Engineer: Which surface of the target does this nanobody cover?

Analyst: It lies across several strands of the chemotaxis protein CheW from Hyphomicrobiales, along with a short helical stretch and neighbouring loops. The complexes are models and the binding outcomes are predictions drawn from them, so nothing here is measured.

Engineer: Numbering runs sequentially along each chain, with no antibody scheme. The target is: MSETAQYLTLGLDGETFGISIRNVREILDMKPISRLPHAPHFLLGMIDVRGSGYPIVDLRLKLDLPSVPATEATRIIILDVPVGNRLVGVGFVADCVFEVTDIDESTVEPVPEVGGRWTSDYISGIGRKGDRFVVLFDLAKLMAHTRLPVATDHGGHAPAAA

The starting nanobody is: QVQLVESGGGMVQPGGSLRLSCAASGFTFSDYVMSWVRRAPGKGPEWVSTILPRSSFTSYADSVKGRFTISRDNAKNTLYLQMNSLKPEDTALYYCARVPLLSNRLSGDHWGQGTQVTVSS

A model of the two together, with the target as the first chain:
């Protein structure tokens, strides 16, 4: 239909990022997170959302940014992320969530090679909305090589022997 | 079978109000991001507004901010668009749209048949 696509825009460290609305399921206020021992530093733990468990990734820590205390603006974004050959439900912690906006994908520019703050390792491109830039995540690359716990069925799923 | 049926359009004078409804069936309405899209005569589709599941977030095109309000009633499987302070530029066929989920490969884009809104003196 249109060359435009909708993105949820969010804030991290004073910059605006975008996630395709097709990946987004829900936005939650911060809530207590059940910690996981021996997890990577960016994996804060698990939360329960209506009987389904979601691993929670701190986007700042995933991007090697300094951690900051949560504020009233801090949000958890529940989304489907491609990991390997499957989609995995995950929550991302962001400094804030701004809006859903349309971005003309034909005008998306590549990540600058020199002087850029962000790398192509997790960015699909730089979009525009008006005179603002939106850094578009490549969720597959962002979560590449990341092992995430998955929720167990409420039917008493037994741990795998292997 | 997924169905989206828009209603509530009509003819109204500039400055008037209308409330559009979209009845949804054939899918778990509460799980989906929903949008309103409009198509004016001779123009391509224009995004109007989006609402996330459980009404957790809403957003609007600049052209309608402050005048239109999107809402949903998940118990009734119904999406709404309250349109106030209508202008001749709002004349269009308004569609209810379901945003596909990546986790459900059978959930392609779905649009209703549309409801006509005409704003003229």
């Amino acid at each position: 239909m249109s060359e435009t696509a909708q993105y949820l825009t969010l804030g991290l460290d004073g910059e605006t990022f975008g996630i395709s609305i097709r990946n987004v399921r829900e936005i939650l206020d911060m809530k207590p997170i059940s910690r996981l021992p021996h997890a990577p530093h960016f994996l804060l733990g698990m939360i329960d959302v209506r009987g389904s468990g979601y691993p929670i990734v701190d986007l700042r820590l995933k991007l090697d940014l300094p951690s900051v205390p949560a504020t009233e603006a801090t949000r958890i974004i529940i989304l489907d992320v491609p990991v390997g050959n499957r989609l995995v439900g995950v929550g991302f912690v962001a400094d804030c969530v701004f809006e859903v906006t349309d971005i003309d994908e034909s005008t998306v520019e590549p990540v600058p090679e020199v002087g850029g703050r962000w790398t192509s390792d997790y960015i699909s491109g730089i979009g525009r909305k008006g005179d603002r830039f939106v850094v578009l995540f490549d969720l597959a690359k962002l979560m590449a090589h990341t092992r995430l716990p998955v929720a167990t069925d409420h039917g008493g799923h037994a741990p795998a022997a292997a | 079978q997924v169905q989206l049926v828009e209603s509530g359009g009509g003819m109204v004078q500039p400055g008037g109000s209308l409330r559009l409804s979209c009845a949804a069936s054939g899918f778990t309405f509460s799980d989906y991001v929903m949008s309103w899209v409009r198509r004016a005569p001779g123009k391509g589709p224009e995004w109007v507004s989006t609402i996330l599941p459980r009404s957790s977030f809403t957003s609007y095109a600049d052209s309608v901010k402050g005048r239109f309000t999107i809402s949903r009633d998940n118990a009734k499987n119904t999406l709404y668009l309250q349109m106030n302070s209508l202008k001749p530029e709002d004349t269009a066929l308004y569609y209810c749209a379901r945003v596909p989920l990546l986790s459900n490969r059978l959930s392609g884009d779905h649009w209703g048949q549309g409801t006509q809104v005409t704003v003229s003196s």

What consequence does V99->L in the binder have for binding?

Analyst: Predicted binding becomes much weaker. Binder V99, in CDR3, rests against target R22. With leucine, the nanobody has no reliable placement, so there are no new contacts to compare. The longer side chain may not fit. The starting design remains the current lead.

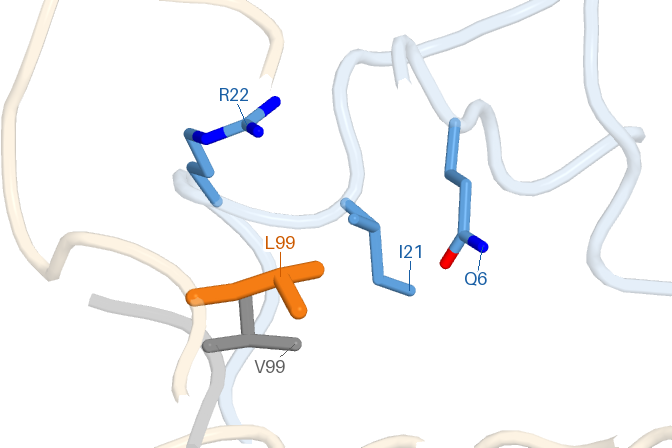
V99->L is shown with target Q6, I21 and R22, the old side chain in gray, the new one in orange and target residues in blue. Throughout, dashed lines are the polar contacts of just the one model drawn; only those that persist from model to model count as bonds in the text.

Engineer: Consider S59->A. Does it raise, lower or preserve binding?

Analyst: It lowers predicted binding, so serine stays. Binder S59, in CDR2, lies against target V100 and hydrogen-bonds to its backbone. Alanine lacks the hydroxyl for that bond, a plausible cause, though the variant's modelled position is too uncertain to confirm it.

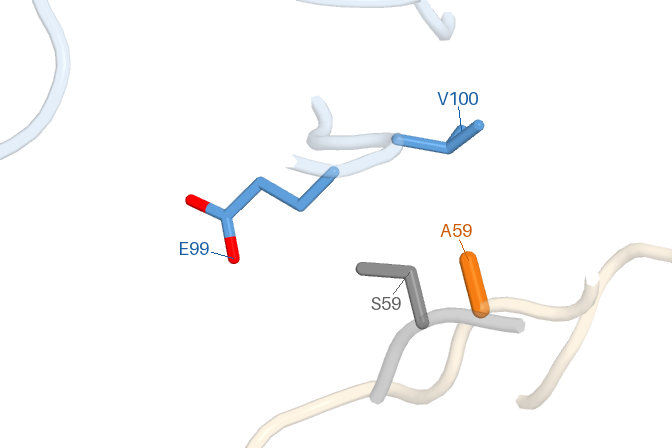
S59->A is shown with target E99 and V100.

Engineer: What's the verdict on F57->L?

Analyst: Unfavourable, with much weaker predicted binding. Binder F57, also in CDR2, spreads its ring over a largely hydrophobic patch formed by target L8, I27, V97, E99 and V100. The leucine variant has no dependable pose. Leucine is hydrophobic too, but probably lacks the breadth to cover this patch. Phenylalanine is kept.

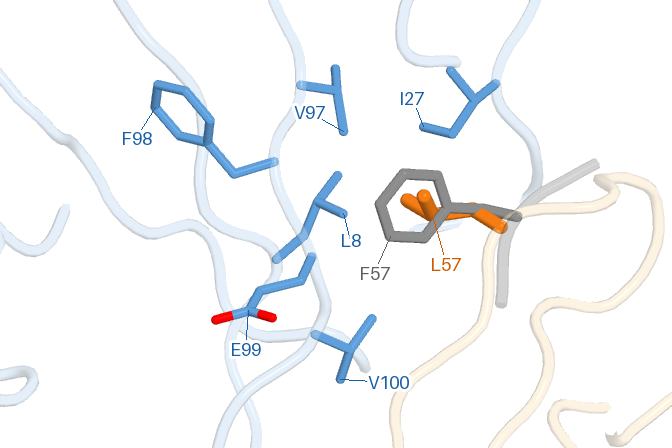
F57->L is shown with target L8, I27, V97, F98, E99 and V100.

Engineer: What does L101->K + L102->I do to binding?

Analyst: Predicted binding becomes stronger, and this variant becomes the current lead. In CDR3, binder L101 has no steady contact, and lysine only grazes target R22. Binder I102 keeps leucine's contacts with target R22 and N23, reaches target L87, and adds a backbone-to-backbone hydrogen bond with R22. Binder S35 also gains a hydrogen bond to target Q6. The loop may sit better, but neither replacement can be credited alone.

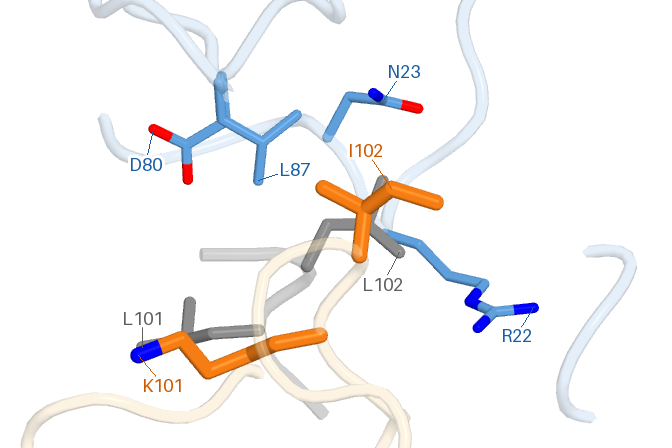
L101->K + L102->I is shown with target R22, N23, D80 and L87.

Engineer: Take S59->R. Does binding rise, fall or hold?

Analyst: It falls sharply in the prediction, and the current lead stands. Arginine touches target V100 and T101 and forms a salt bridge with target D102, but serine's bond to the V100 backbone is gone. The nanobody shifts, binder S35 and W47 lose their hydrogen bonds to target Q6, and W47 leaves target V100. Together with the alanine result, this suggests the position needs a small hydrogen-bonding side chain.

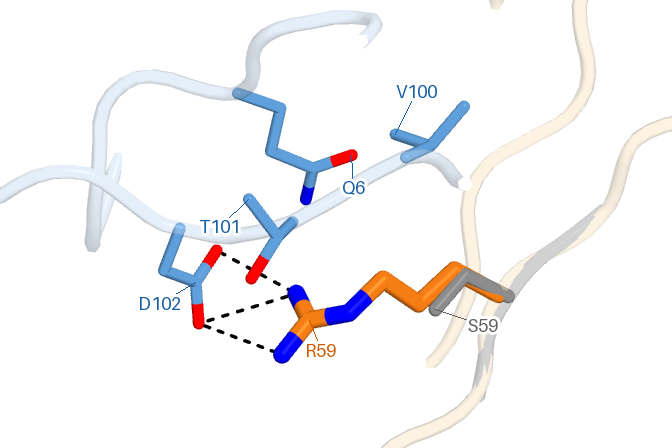
S59->R is shown with target Q6, V100, T101 and D102, the old binder laid onto the new pose.

Engineer: How does S103->Y fare?

Analyst: Unfavourably, with far weaker computed binding, so it is dropped. Binder S103, in CDR3, just brushes target L87, while tyrosine settles against it. The pose moves, binder V99 replaces binder V33 against target I21, and binder S35 and W47 lose their bonds to target Q6. The local gain seems to come at the expense of the wider interface.

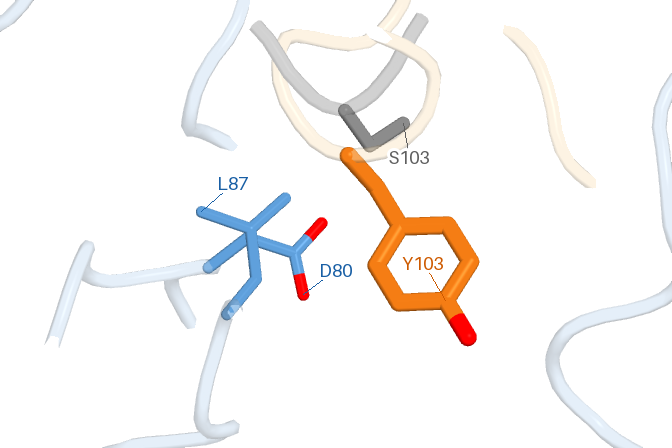
S103->Y is shown with target D80 and L87.

Engineer: What follows from V33->M + P53->S?

Analyst: Predicted binding becomes much weaker, and neither is kept. Binder V33, in CDR1, sits against target I21, and binder P53, in CDR2, lightly touches target R25. The variant cannot be placed with confidence. Methionine might crowd the interface, or losing proline might loosen the loop, but the pair doesn't separate those possibilities.

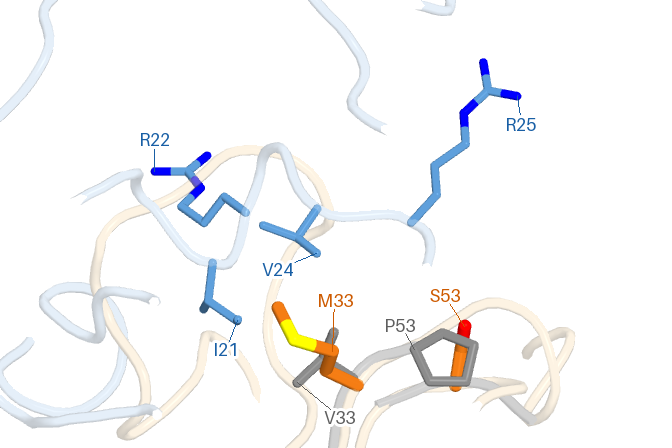
V33->M + P53->S is shown with target I21, R22, V24 and R25, the variant laid onto the earlier design's pose.

Engineer: Consider I102->D. Does it raise, lower or preserve binding?

Analyst: It raises predicted binding, and aspartate joins K101 in the current lead. Binder D102 hydrogen-bonds through its backbone to target R22 but gives up isoleucine's packing against target R22, N23 and L87. The pose shifts, bringing binder L52 and R54 against target E26, and binder V99 against R22. A negative charge may suit the neighbourhood of that arginine, although no salt bridge appears, and the benefit could instead come from the new seating.

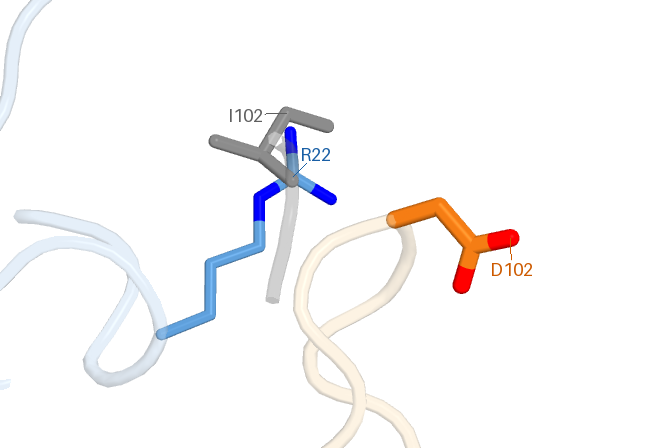
I102->D is shown with target R22, the old binder laid onto the new pose.

Engineer: What's the verdict on P100->I + S103->D?

Analyst: Unfavourable, with much weaker binding expected, so both are left out. These CDR3 positions only skim target R22, before and after. The losses lie elsewhere: binder S35's bond to target Q6, binder W47's contact with target V100 and binder N104's with target S20. A change in loop shape could be responsible, arising from either replacement or both.

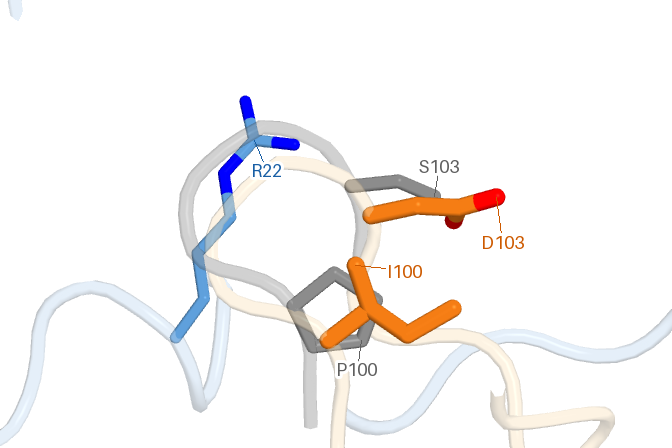
P100->I + S103->D is shown with target R22.

Engineer: What consequence does R105->Y have?

Analyst: Modelled binding becomes far weaker, so arginine stays. Binder R105, in CDR3, forms salt bridges with target E3 and E105, whereas tyrosine finds no lasting partner. Binder S35 and W47 lose their bonds to target Q6, and W47 loses target V100. Binder K101 gains a salt bridge with target D80 but also nears the like-charged target R25. Arginine may help orient the loop near the target's acidic residues.

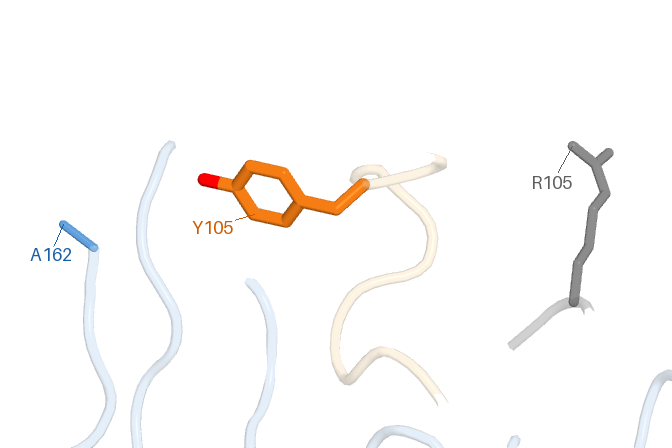
R105->Y is shown with target A162, the old binder laid onto the new pose.

Engineer: Take S55->W. Does binding go up, go down or stay level?

Analyst: Predicted binding drops a long way, and serine is retained. Neither residue at this CDR2 position makes steady contact with the target, so local contacts don't explain it. Hydrogen bonds disappear elsewhere, from binder W47 and N104 to target Q6 and from binder D102 to target R22, which suggests an indirect effect of the bulky ring.

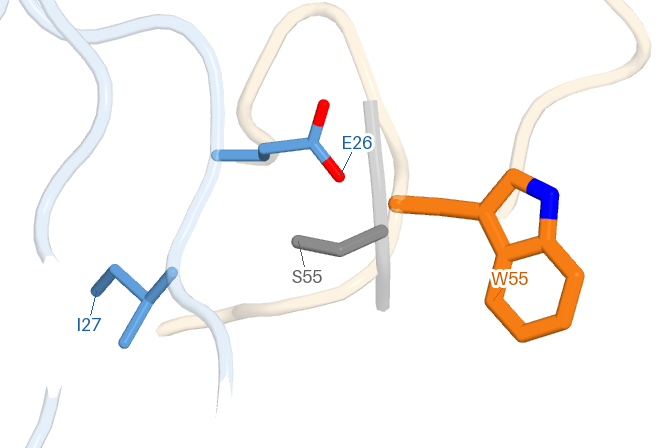
S55->W is shown with target E26 and I27.

Engineer: How does S107->V come out?

Analyst: Unfavourably, with weaker predicted binding, leaving the current lead unchanged. Binder S107, in CDR3, has a glancing contact with target S2, and valine has no steady one. Binder W47 and N104 again lose bonds to target Q6, as binder D102 does to target R22, while binder R54 approaches the like charge of target R25. A small polar residue probably suits this part of the loop better.

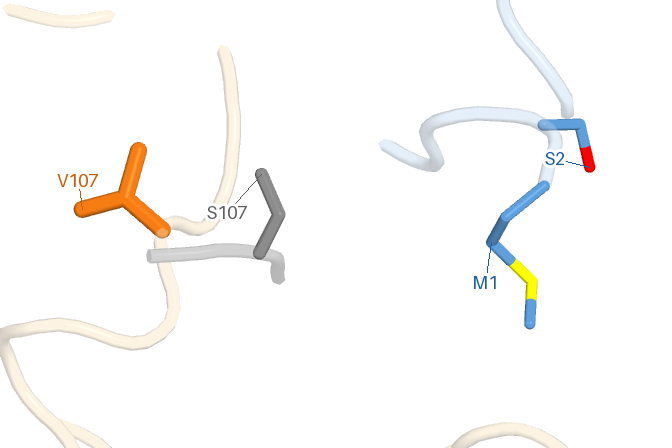
S107->V is shown with target M1 and S2.

Engineer: What does L106->T do to binding?

Analyst: Predicted binding becomes stronger, and threonine enters the current lead. Binder L106, in CDR3, simply leans on target Q6. Threonine hydrogen-bonds through its backbone to target E3 and the backbone of target T4, and through its hydroxyl to both the backbone and side chain of T4. This network apparently outweighs the loss of binder R105's salt bridges and of binder N104's contact with target A5.

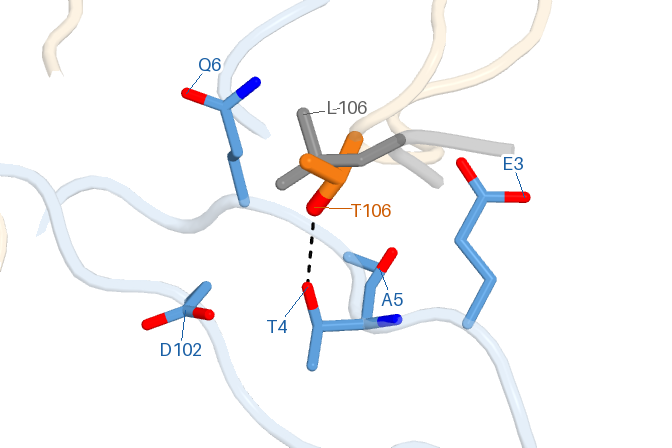
L106->T is shown with target E3, T4, A5, Q6 and D102.

Engineer: Consider R105->M. Does it raise, lower or preserve binding?

Analyst: It lowers predicted binding greatly, so arginine stays. Binder R105 now rests against target E3, and methionine holds no steady contact. Binder N104 loses its hydrogen bonds to target Q6 and S20, though binder K101 gains a salt bridge with target D80. The current lead already lacks arginine's salt bridges, so they cannot be the whole explanation. Both tyrosine and methionine may disturb how the loop sits.

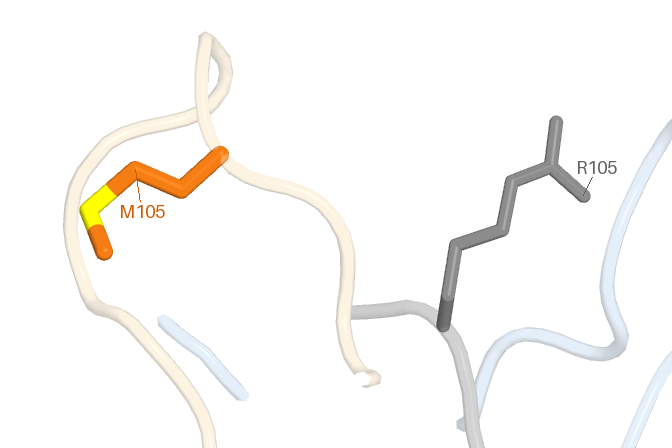
R105->M is shown with the old binder laid onto the new pose and no target residue close enough to draw.

Engineer: What's the verdict on N104->S?

Analyst: Unfavourable, with weaker computed binding, so asparagine is kept. Binder N104, in CDR3, nestles against target Q6 and S20. It bonds to the Q6 backbone through both its own backbone and its side chain, and also bonds to S20. Serine makes only faint contacts with target T4, A5, Q6, R22 and E105. It is polar, but probably too short to bridge the same partners as the amide.

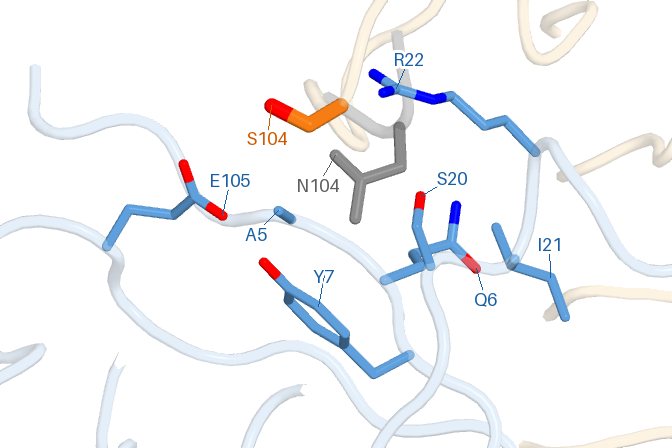
N104->S is shown with target A5, Q6, Y7, S20, I21, R22 and E105.

Engineer: What consequence does T106->I have?

Analyst: Predicted binding becomes much weaker, and threonine stays. The hydrogen bonds to target E3 and T4 vanish, and isoleucine makes no stable contact. It branches like threonine but has no hydroxyl. Since leucine also ranks below threonine, the hydroxyl is the likely advantage, perhaps helped by smaller size.

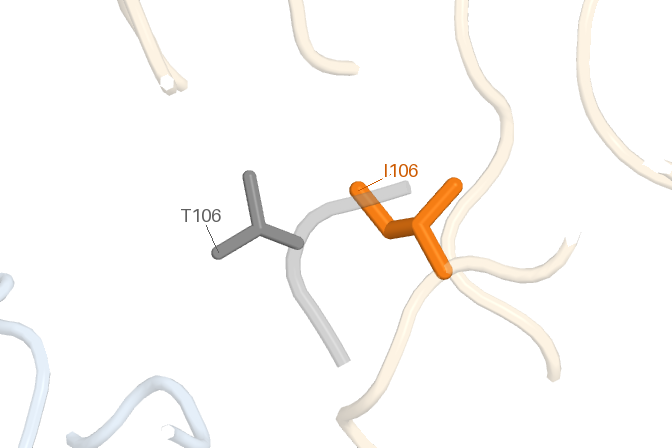
T106->I is shown with the old binder laid onto the new pose and no target residue near enough to draw.

Engineer: Which design ranks highest overall?

Analyst: The one carrying L101->K + L102->D + L106->T, which is predicted to bind far better than the start and has a confidently modelled interface. Its sequence is: QVQLVESGGGMVQPGGSLRLSCAASGFTFSDYVMSWVRRAPGKGPEWVSTILPRSSFTSYADSVKGRFTISRDNAKNTLYLQMNSLKPEDTALYYCARVPKDSNRTSGDHWGQGTQVTVSS

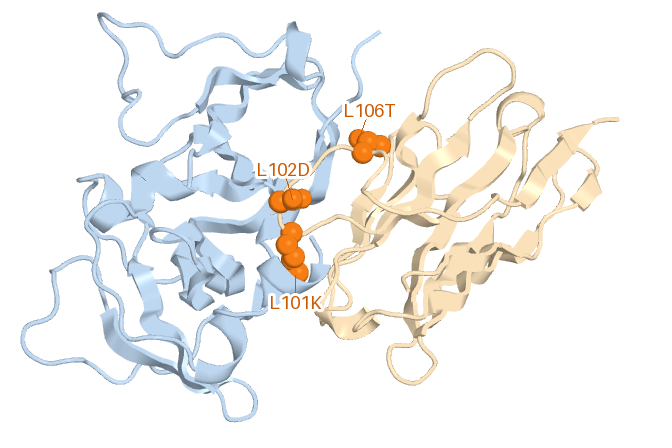
The whole final complex is shown with the target in pale blue, the binder in pale orange and the side chains that differ from the start as orange spheres.

Engineer: So what does this target want from a binder?

Analyst: The predictions favour a broad aromatic ring at binder 57, over the patch around target L8, I27 and V97, and a small hydroxyl at binder 59 for the backbone of target V100. Binder S35, W47 and T50 hydrogen-bond to target Q6, and several lower-ranked variants lose part of that network.

In the binder's CDR3, they favour compact valine at 99 and aspartate at 102, both beside target R22. They also favour a polar run along the target's N-terminal stretch: an amide at binder 104, arginine at 105, threonine at 106 and serine at 107. Binder K101 is carried along, with its own contribution unresolved.

The predictions argue against hydrophobic replacements in that run and against large side chains at binder 55, 59 and 103. They also show that a new salt bridge or packing contact can leave a design worse off when hydrogen bonds to target Q6 are lost along with it.